# Mutating a nanobody against CutA

The target was the cation tolerance protein CutA.

Target sequence: MADHLLVYITTQNEAEALRIGRAVVESRLAACANVLPAIRSVYWWDGRVVEDGEALLLLKTRAGVLEPLIQAVRELHSYSVPCVTAFPIVGGNPDYLKWVTEETTGGMNSGPGAPPPGAGGS

Starting nanobody, numbered sequentially along the chain: ELQLVESGGGLVQAGGSLTVSCAASGSTSRVYNSGWSRQAPGKERELVAEIAIDGYTRYADTVKGRFTISRDNAKNTLYLQMNSLKPEDTAMYYCAAMRFDVSEGGPKVYWGQGTQVTVSG

Modelled complex:
Amino acid sequence: MADHLLVYITTQNEAEALRIGRAVVESRLAACANVLPAIRSVYWWDGRVVEDGEALLLLKTRAGVLEPLIQAVRELHSYSVPCVTAFPIVGGNPDYLKWVTEETTGGMNSGPGAPPPGAGGS
Amino acid sequence: ELQLVESGGGLVQAGGSLTVSCAASGSTSRVYNSGWSRQAPGKERELVAEIAIDGYTRYADTVKGRFTISRDNAKNTLYLQMNSLKPEDTAMYYCAAMRFDVSEGGPKVYWGQGTQVTVSG
């Protein structure tokens, strides 16, 4: 598996794509999110071909966090069976790919949450 | 809710070794990053080591080569093996876990109570 991935996600609308994108970037499950606010989708549903308007969310991430990323997207997504698919990044600007790795690791000291209680309290 | 309990701290001579442990219980299924931080008296808390769900590790420069983080997923337990201990390693050691919290729609960091490591000599 390639070390870095482009993750392709369709959402009901732009607001959902932005909400999911923000959450997964804040969680260090993706380094960045790009949103295309309007796409046209054509697919089979209930025995018919339907056409809908949707939005597209593209994430860049490292392969090591793909499983928790997919889980987070599924839990945030309004669809019961959301499109969440990963494509290998076979190469690119090495400084950029290093940045993708760095931004999808860590976060323990800078993430949201309660800080540890101080020793001895007071 | 996710609970973290550290153990294994104590007094050790300089040059010695010690393993501290962190047992996780409760809502462990969405934890995707775990680690150890430490805080010495009068100093800011600092990151010591992290381990991601895929086993990717990161270490503070001050402990590289001496400390090893590991995880036993069957026991929901995180370990920090500390070798070649120095008086400067004296601190309260805190276990932390980063979990995706569905109710928050984002990440939450959970902390243990800490275990004291004191290096003499």
């Amino acid at each position: 598996m390639a070390d870095h991935l482009l993750v392709y996600i369709t959402t009901q609308n732009e607001a959902e794509a932005l909400r999911i994108g923000r959450a997964v970037v804040e969680s260090r499950l993706a380094a960045c999110a790009n949103v295309l606010p309007a796409i046209r989708s054509v697919y089979w549903w209930d025995g018919r071909v339907v056409e809908d308007g949707e939005a597209l969310l593209l994430l860049k991430t490292r392969a090591g966090v793909l499983e928790p990323l997919i889980q987070a997207v599924r839990e945030l997504h309004s669809y019961s069976v959301p499109c969440v698919t990963a494509f290998p990044i076979v190469g690119g600007n090495p400084d950029y790919l290093k940045w993708v790795t760095e931004e999808t690791t860590g976060g323990m000291n800078s993430g949201p949450g309660a800080p540890p209680p101080g020793a001895g309290g007071s | 809710e996710l609970q973290l309990v550290e153990s294994g701290g104590g007094l050790v001579q300089a040059g010695g070794s010690l393993t501290v442990s962190c047992a996780a219980s409760g809502s462990t299924s969405r934890v995707y990053n775990s680690g150890w931080s430490r805080q010495a008296p009068g100093k800011e808390r600092e990151l010591v080591a992290e381990i991601a769900i895929d086993g990717y590790t990161r270490y503070a420069d001050t402990v590289k080569g001496r400390f090893t983080i590991s995880r036993d997923n069957a026991k929901n337990t995180l370990y920090l093996q500390m070798n070649s201990l120095k008086p400067e390693d004296t601190a309260m050691y805190y276990c932390a876990a980063m979990r995706f919290d569905v109710s928050e729609g984002g990440p939450k960091v959970y902390w243990g109570q800490g275990t004291q490591v004191t290096v003499s000599g």

All structures and outcomes described here were computed, and none was measured in an experiment.

## Design 1: Phe100Trp

Phe100, in the binder's CDR3 loop, rested against target Ser27, Ala72 and Leu76. The Phe100Trp substitution was predicted to reduce affinity, so the starting nanobody remained the parent sequence. No reliable bound arrangement emerged, leaving no new contacts to interpret. The larger indole ring may have fitted poorly against these helical residues.

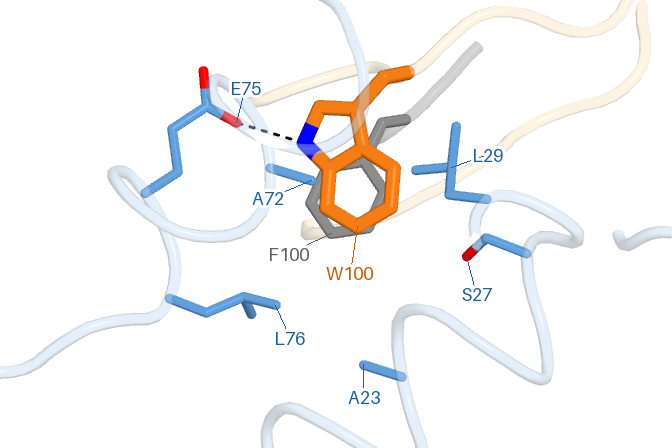
Phe100Trp, with the old side chain in gray, the new one in orange and target residues, including Ser27, Ala72 and Leu76, in blue. The close-ups each come from a single predicted structure, whose polar contacts are dashed; the description keeps to bonds found in a majority of the models.

## Design 2: Arg30Asn

Arg30, in CDR1, lay against target Glu75 and formed a salt bridge with it. When Arg30Asn was introduced into the parent sequence, predicted binding was left essentially unchanged, and the mutation was not kept. Asparagine hydrogen-bonded to the same glutamate, which suggested that a neutral polar contact served about as well as the charge pair.

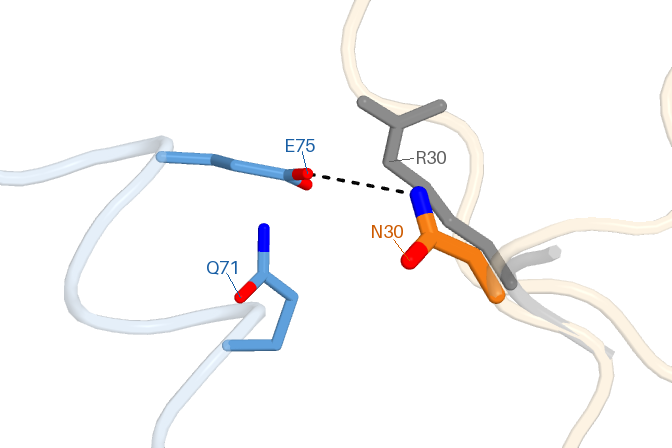
Arg30Asn beside target Gln71 and Glu75.

## Design 3: Asn33Tyr

Asn33, in CDR1, hydrogen-bonded to the backbone of target Gly106 and touched target Met108. Relative to the parent sequence, Asn33Tyr was predicted to be highly beneficial for binding, and it was carried forward.

The tyrosine hydrogen-bonded to the backbone of target Arg28 and Thr104, and lay against both of them as well as Thr105, Gly106 and Met108. Binder Glu50 gained hydrogen bonds to the target backbone at Gly107 and Met108, as did binder Arg58 at Glu102. In exchange, binder Tyr32 lost its bond to target Ser27, and binder Met98 its contact with target Gly107. A long, rigid ring tipped with a hydroxyl probably suited this site because it could bridge two separate stretches of the target chain.

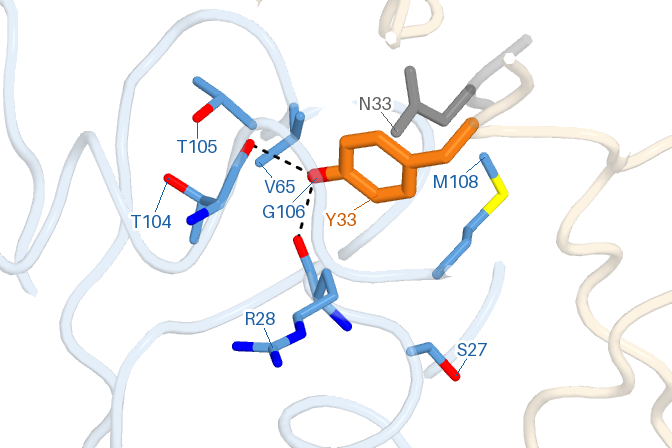
Asn33Tyr among target Arg28, Thr104, Thr105, Gly106 and Met108.

## Design 4: Phe100Trp

Phe100Trp was next made with binder Tyr33 present, where the phenylalanine still touched target Ser27, Ala72 and Leu76. In the predictions, this design came out far behind the parent sequence and was set aside.

Tryptophan kept those partners, reached target Ala23 and hydrogen-bonded to target Glu75. Binder Ile53 gained contact with target Pro68, while binder Arg58 lost its packing against target Gly106. These contacts did not account for so large a drop.

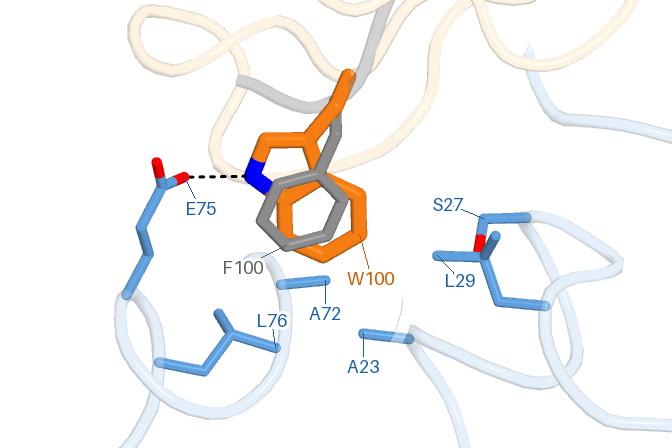
Phe100Trp with target Ala23, Ser27, Ala72, Glu75 and Leu76.

## Design 5: Tyr33Leu

Binder Tyr33 bridged the backbone of target Arg28 and Thr104 and lay along the loop following Thr104. The Tyr33Leu substitution sharply reduced predicted affinity, and tyrosine was retained. The variant could not be placed on the target with confidence. Leucine is hydrophobic but has neither tyrosine's reach nor its hydroxyl, so it presumably could not maintain the bridge.

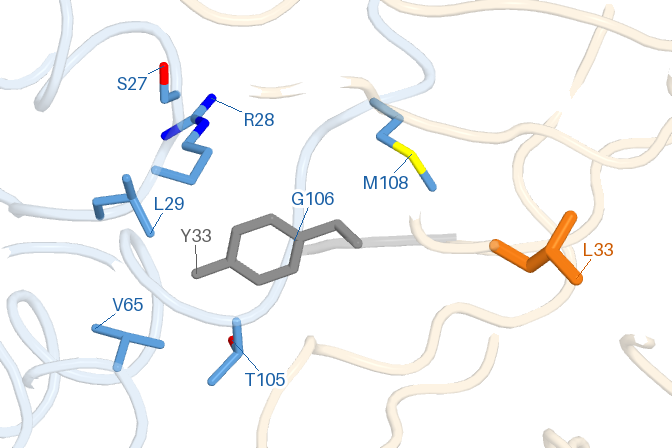
Tyr33Leu laid onto the parent's pose, near target Arg28, Thr105, Gly106 and Met108.

## Design 6: Asp54Tyr

Asp54, in CDR2, formed a salt bridge with target Arg62 and sat against target Gly64. When Asp54Tyr was introduced, modelled binding was greatly weakened, so the parent sequence stood. No dependable complex was obtained. Loss of the negative charge facing the arginine was a plausible cause, perhaps compounded by the bulk of the ring.

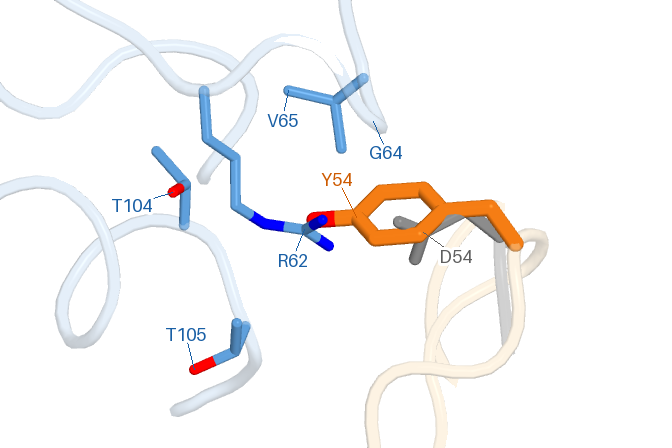
Asp54Tyr superimposed on the parent's pose, near target Arg62, Gly64 and Val65.

## Design 7: Val102Ala

Val102, in CDR3, leaned on target Glu75. Val102Ala was computed to be beneficial for binding relative to the parent sequence, and it was adopted. Alanine touched both Glu75 and Leu76 of the target, and binder Arg30 picked up packing against that glutamate. Removing valine's branches may have let the loop settle closer to the target helix.

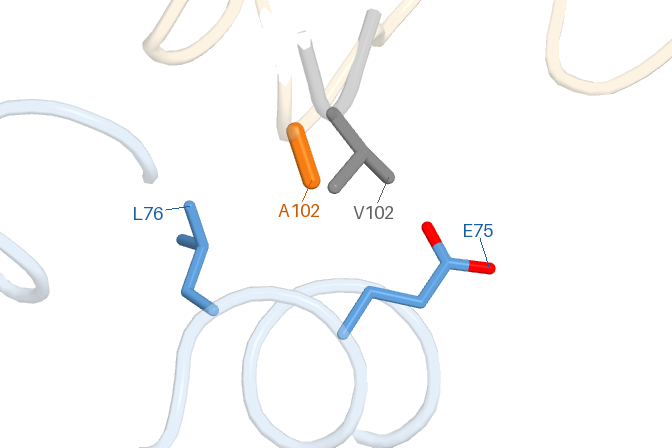
Val102Ala against target Glu75 and Leu76.

## Design 8: Phe100Trp

With binder Ala102 now nearby, Phe100Trp replaced a ring that still contacted target Ser27, Ala72 and Leu76. The design fell far behind the parent sequence in predicted binding and was not kept. Tryptophan held the same partners and hydrogen-bonded to target Glu75, while binder Arg30 stopped packing against that residue. Trimming position 102 had apparently not made the larger ring acceptable.

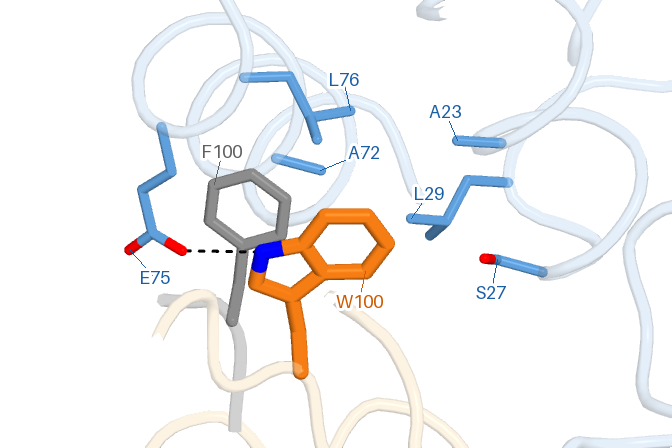
Phe100Trp facing target Ser27, Ala72, Glu75 and Leu76.

## Design 9: Arg30Gly and Pro107Gly

Binder Arg30 formed a salt bridge with target Glu75, and Pro107, in CDR3, rested on target Glu26 and Ser27. Together, the Arg30Gly and Pro107Gly substitutions enhanced predicted affinity, and both entered the parent sequence.

Binder Gly30 made no lasting contact with the target, whereas the backbone of binder Gly107 hydrogen-bonded to target Ser27. Binder Tyr32 also packed against that serine and bonded to its backbone, and binder Tyr33 reached target Val65. Replacing proline frees a backbone NH and loosens the chain, which may have improved the fit around the serine. Because the mutations came together, neither could be credited alone.

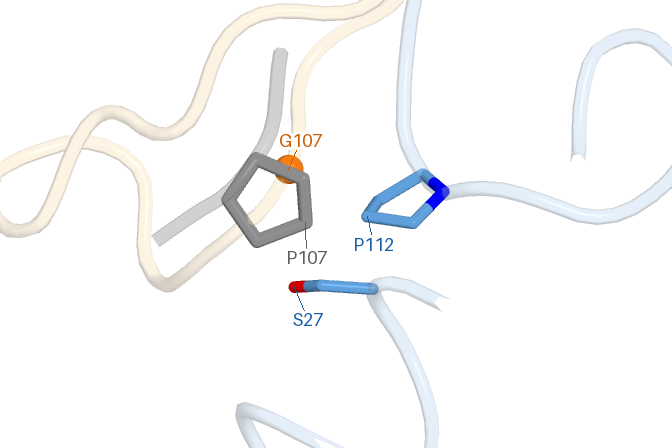
Pro107Gly near target Ser27 and Pro112, with the earlier binder laid onto the new pose.

## Design 10: Phe100Trp

Binder Phe100 now touched target Leu29 as well as Ser27, Ala72 and Leu76. When Phe100Trp was introduced into this parent sequence, predicted binding was severely weakened, and phenylalanine stayed.

The indole kept these contacts and bonded to target Glu75, and binder Tyr33 gained a bond to the backbone of target Thr105. However, binder Arg58 lost its hold on target Gly106, and binder Met98 left target Ser27. Accommodating the larger ring may have shifted other parts of the interface.

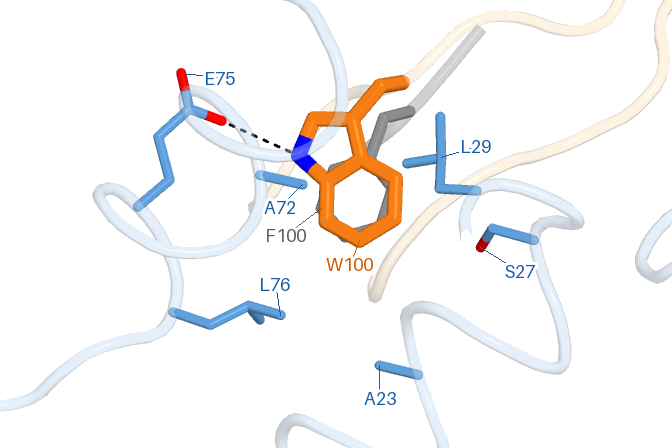
Phe100Trp amid target Ser27, Leu29, Ala72, Glu75 and Leu76.

## Design 11: Ser34Phe

Ser34, in CDR1, only grazed target Met108. Relative to the parent sequence, Ser34Phe was predicted to be strongly detrimental to binding, and it was dropped.

Phenylalanine likewise made only marginal contact with the methionine. Binder Tyr33 gained a bond to the backbone of target Thr105, but packing was lost between binder Ala96 and target Met108, and between binder Arg58 and target Gly106. The added bulk probably disturbed neighbouring binder residues without supplying a useful surface of its own.

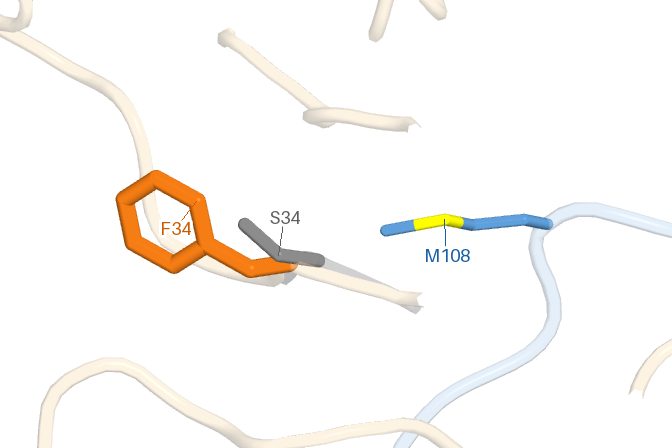
Ser34Phe next to target Met108.

## Design 12: Asp54Gln

Asp54Gln altered the binder residue that paired with target Arg62 and touched target Gly64. Its computed binding came out far behind that of the parent sequence, so aspartate was retained. No trustworthy binding geometry was found. Glutamine is polar but uncharged, and its similar outcome to tyrosine pointed to the charge, possibly together with aspartate's short length, as the important feature.

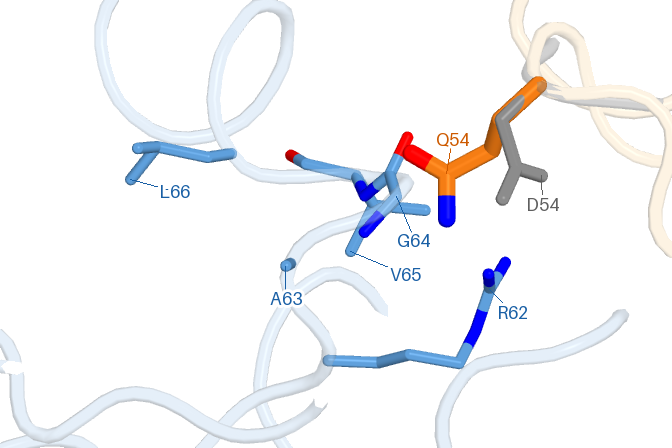
Asp54Gln overlaid on the parent's pose, beside target Arg62, Ala63 and Gly64.

## Design 13: Tyr33Leu

Binder Tyr33 bonded to the backbone of target Arg28 and Thr104, and also touched target Val65, Thr105 and Gly106. The Tyr33Leu substitution greatly reduced modelled affinity and was not adopted. Once again, the leucine variant had no convincing placement on the target. The mutations acquired in the meantime had apparently not relieved the dependence on tyrosine.

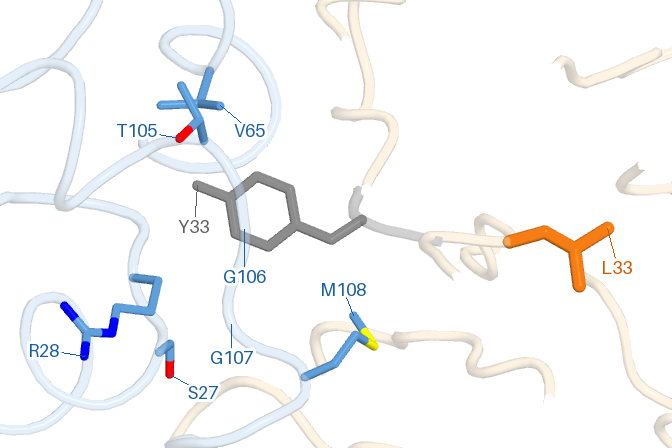
Tyr33Leu placed on the parent's pose, with target Arg28, Val65, Thr105 and Gly106.

## Design 14: Phe100Trp and Gly105Leu

In CDR3, Phe100 lay against target Ser27, Leu29, Ala72 and Leu76, while Gly105 just brushed target Ala23. When Phe100Trp and Gly105Leu were introduced together, predicted binding was much weaker, and the parent sequence was unchanged.

Tryptophan bonded to target Glu75 but lost target Leu76, which the new leucine contacted instead. Binder Glu50 moved its packing from target Gly106 to Thr105 and lost its bonds to the target backbone at Gly107 and Met108. Binder Met98 gained contact with target Arg28. Given its earlier results, tryptophan was the likelier cause, although this design did not separate the mutations.

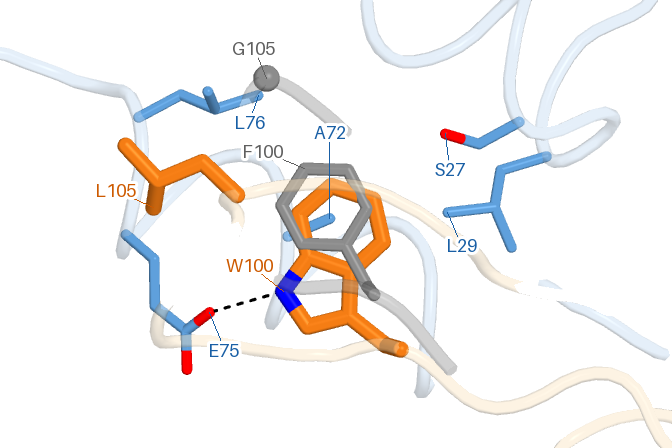
Phe100Trp and Gly105Leu with target Ser27, Leu29, Ala72, Glu75 and Leu76.

## Design 15: Tyr33Ser

Binder Tyr33 spanned target Arg28, Val65 and Thr104 through Gly106. Tyr33Ser was predicted to be highly detrimental relative to the parent sequence and was discarded. Serine barely reached target Met108. Binder Glu50 traded its bonds to the target backbone at Gly107 and Met108 for one at Gly106, where binder Arg58 lost its own. A hydroxyl seemed to be of little use without the ring that carried it across the gap.

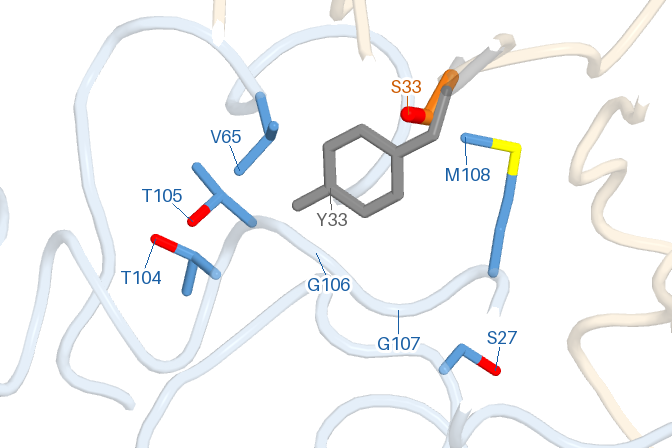
Tyr33Ser near target Val65, Thr104, Gly106 and Met108.

## Design 16: Gly55Asp and Gly105Leu

Gly55Asp changed a CDR2 residue with no persistent target contact, and Gly105Leu changed the CDR3 residue that skimmed target Ala23. The pair came out about level with the parent sequence in predicted binding, and neither was carried forward.

Aspartate found no steady partner, and leucine only brushed target Arg19, Ala23, Glu26 and Leu76. Binder Phe100 exchanged target Leu29 for Ala23, and binder Gly107 lost its bond to target Ser27. Both mutated positions probably lay at the tolerant rim of the interface, though opposing effects could have cancelled.

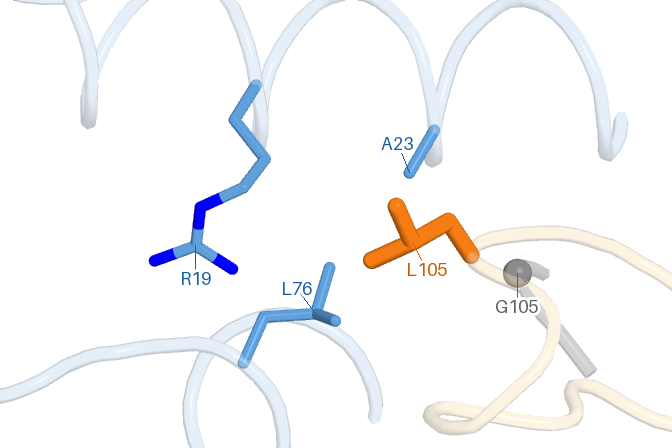
Gly105Leu beside target Arg19, Ala23 and Leu76.

## Design 17: Met98Lys

Met98, in CDR3, nestled against target Ser27 and target Gly107. The Met98Lys substitution markedly reduced predicted affinity, so methionine was kept. Lysine hydrogen-bonded to the backbone of target Gly107, but binder Tyr33 lost its packing against target Arg28, Val65 and Thr104. The large drop may have reflected the cost of partly burying a charge, together with disturbance of the tyrosine.

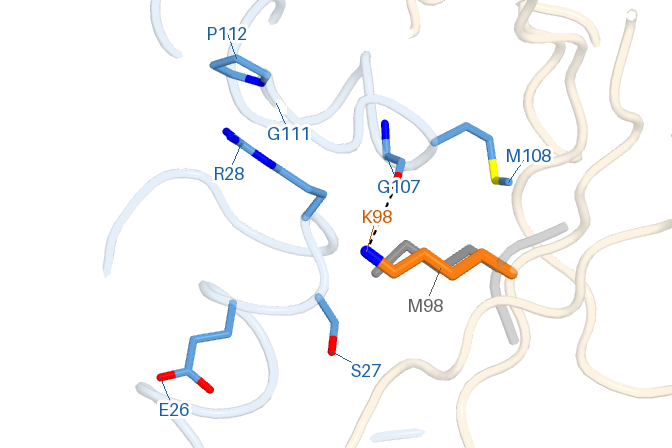
Met98Lys among target Ser27, Arg28, Gly107 and Met108.

## The best design and what CutA wants from a binder

Design 9 was the best overall. It carried Arg30Gly, Asn33Tyr, Val102Ala and Pro107Gly, had a confidently modelled interface, and was predicted to bind far better than the starting nanobody.

Final sequence: ELQLVESGGGLVQAGGSLTVSCAASGSTSGVYYSGWSRQAPGKERELVAEIAIDGYTRYADTVKGRFTISRDNAKNTLYLQMNSLKPEDTAMYYCAAMRFDASEGGGKVYWGQGTQVTVSG

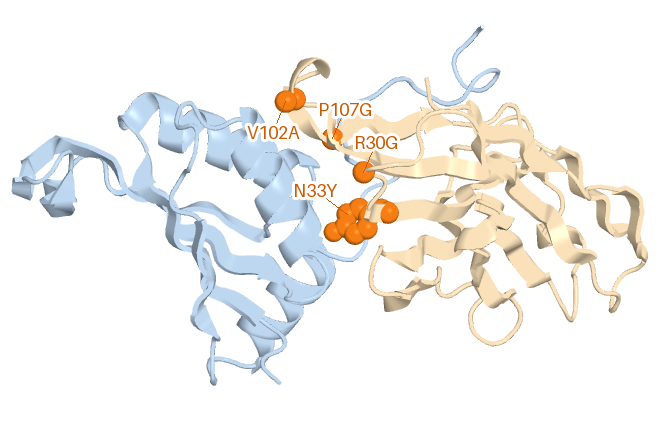
The final complex, with the target in pale blue, the binder in pale orange and the side chains that differ from the start as orange spheres.

The predictions favored tyrosine at binder position 33, where it could both pack and reach the backbone of target Arg28 and Thr104. They also favored negatively charged aspartate at 54 opposite target Arg62, uncharged methionine at 98, and phenylalanine at 100 against target Ser27, Leu29, Ala72 and Leu76. Binder Glu50 and Arg58 added hydrogen bonds to the target backbone between Glu102 and Met108, although neither was varied.

Small residues were preferred elsewhere in the binder: alanine at 102, serine over phenylalanine at 34, and glycines at 30 and 107, which were tested only as a pair. The predictions argued against shortening residue 33, removing the charge at 54, placing lysine at 98 or enlarging residue 100 to tryptophan. Even when such a mutation added a hydrogen bond, the modelled binding favored the side chain already there.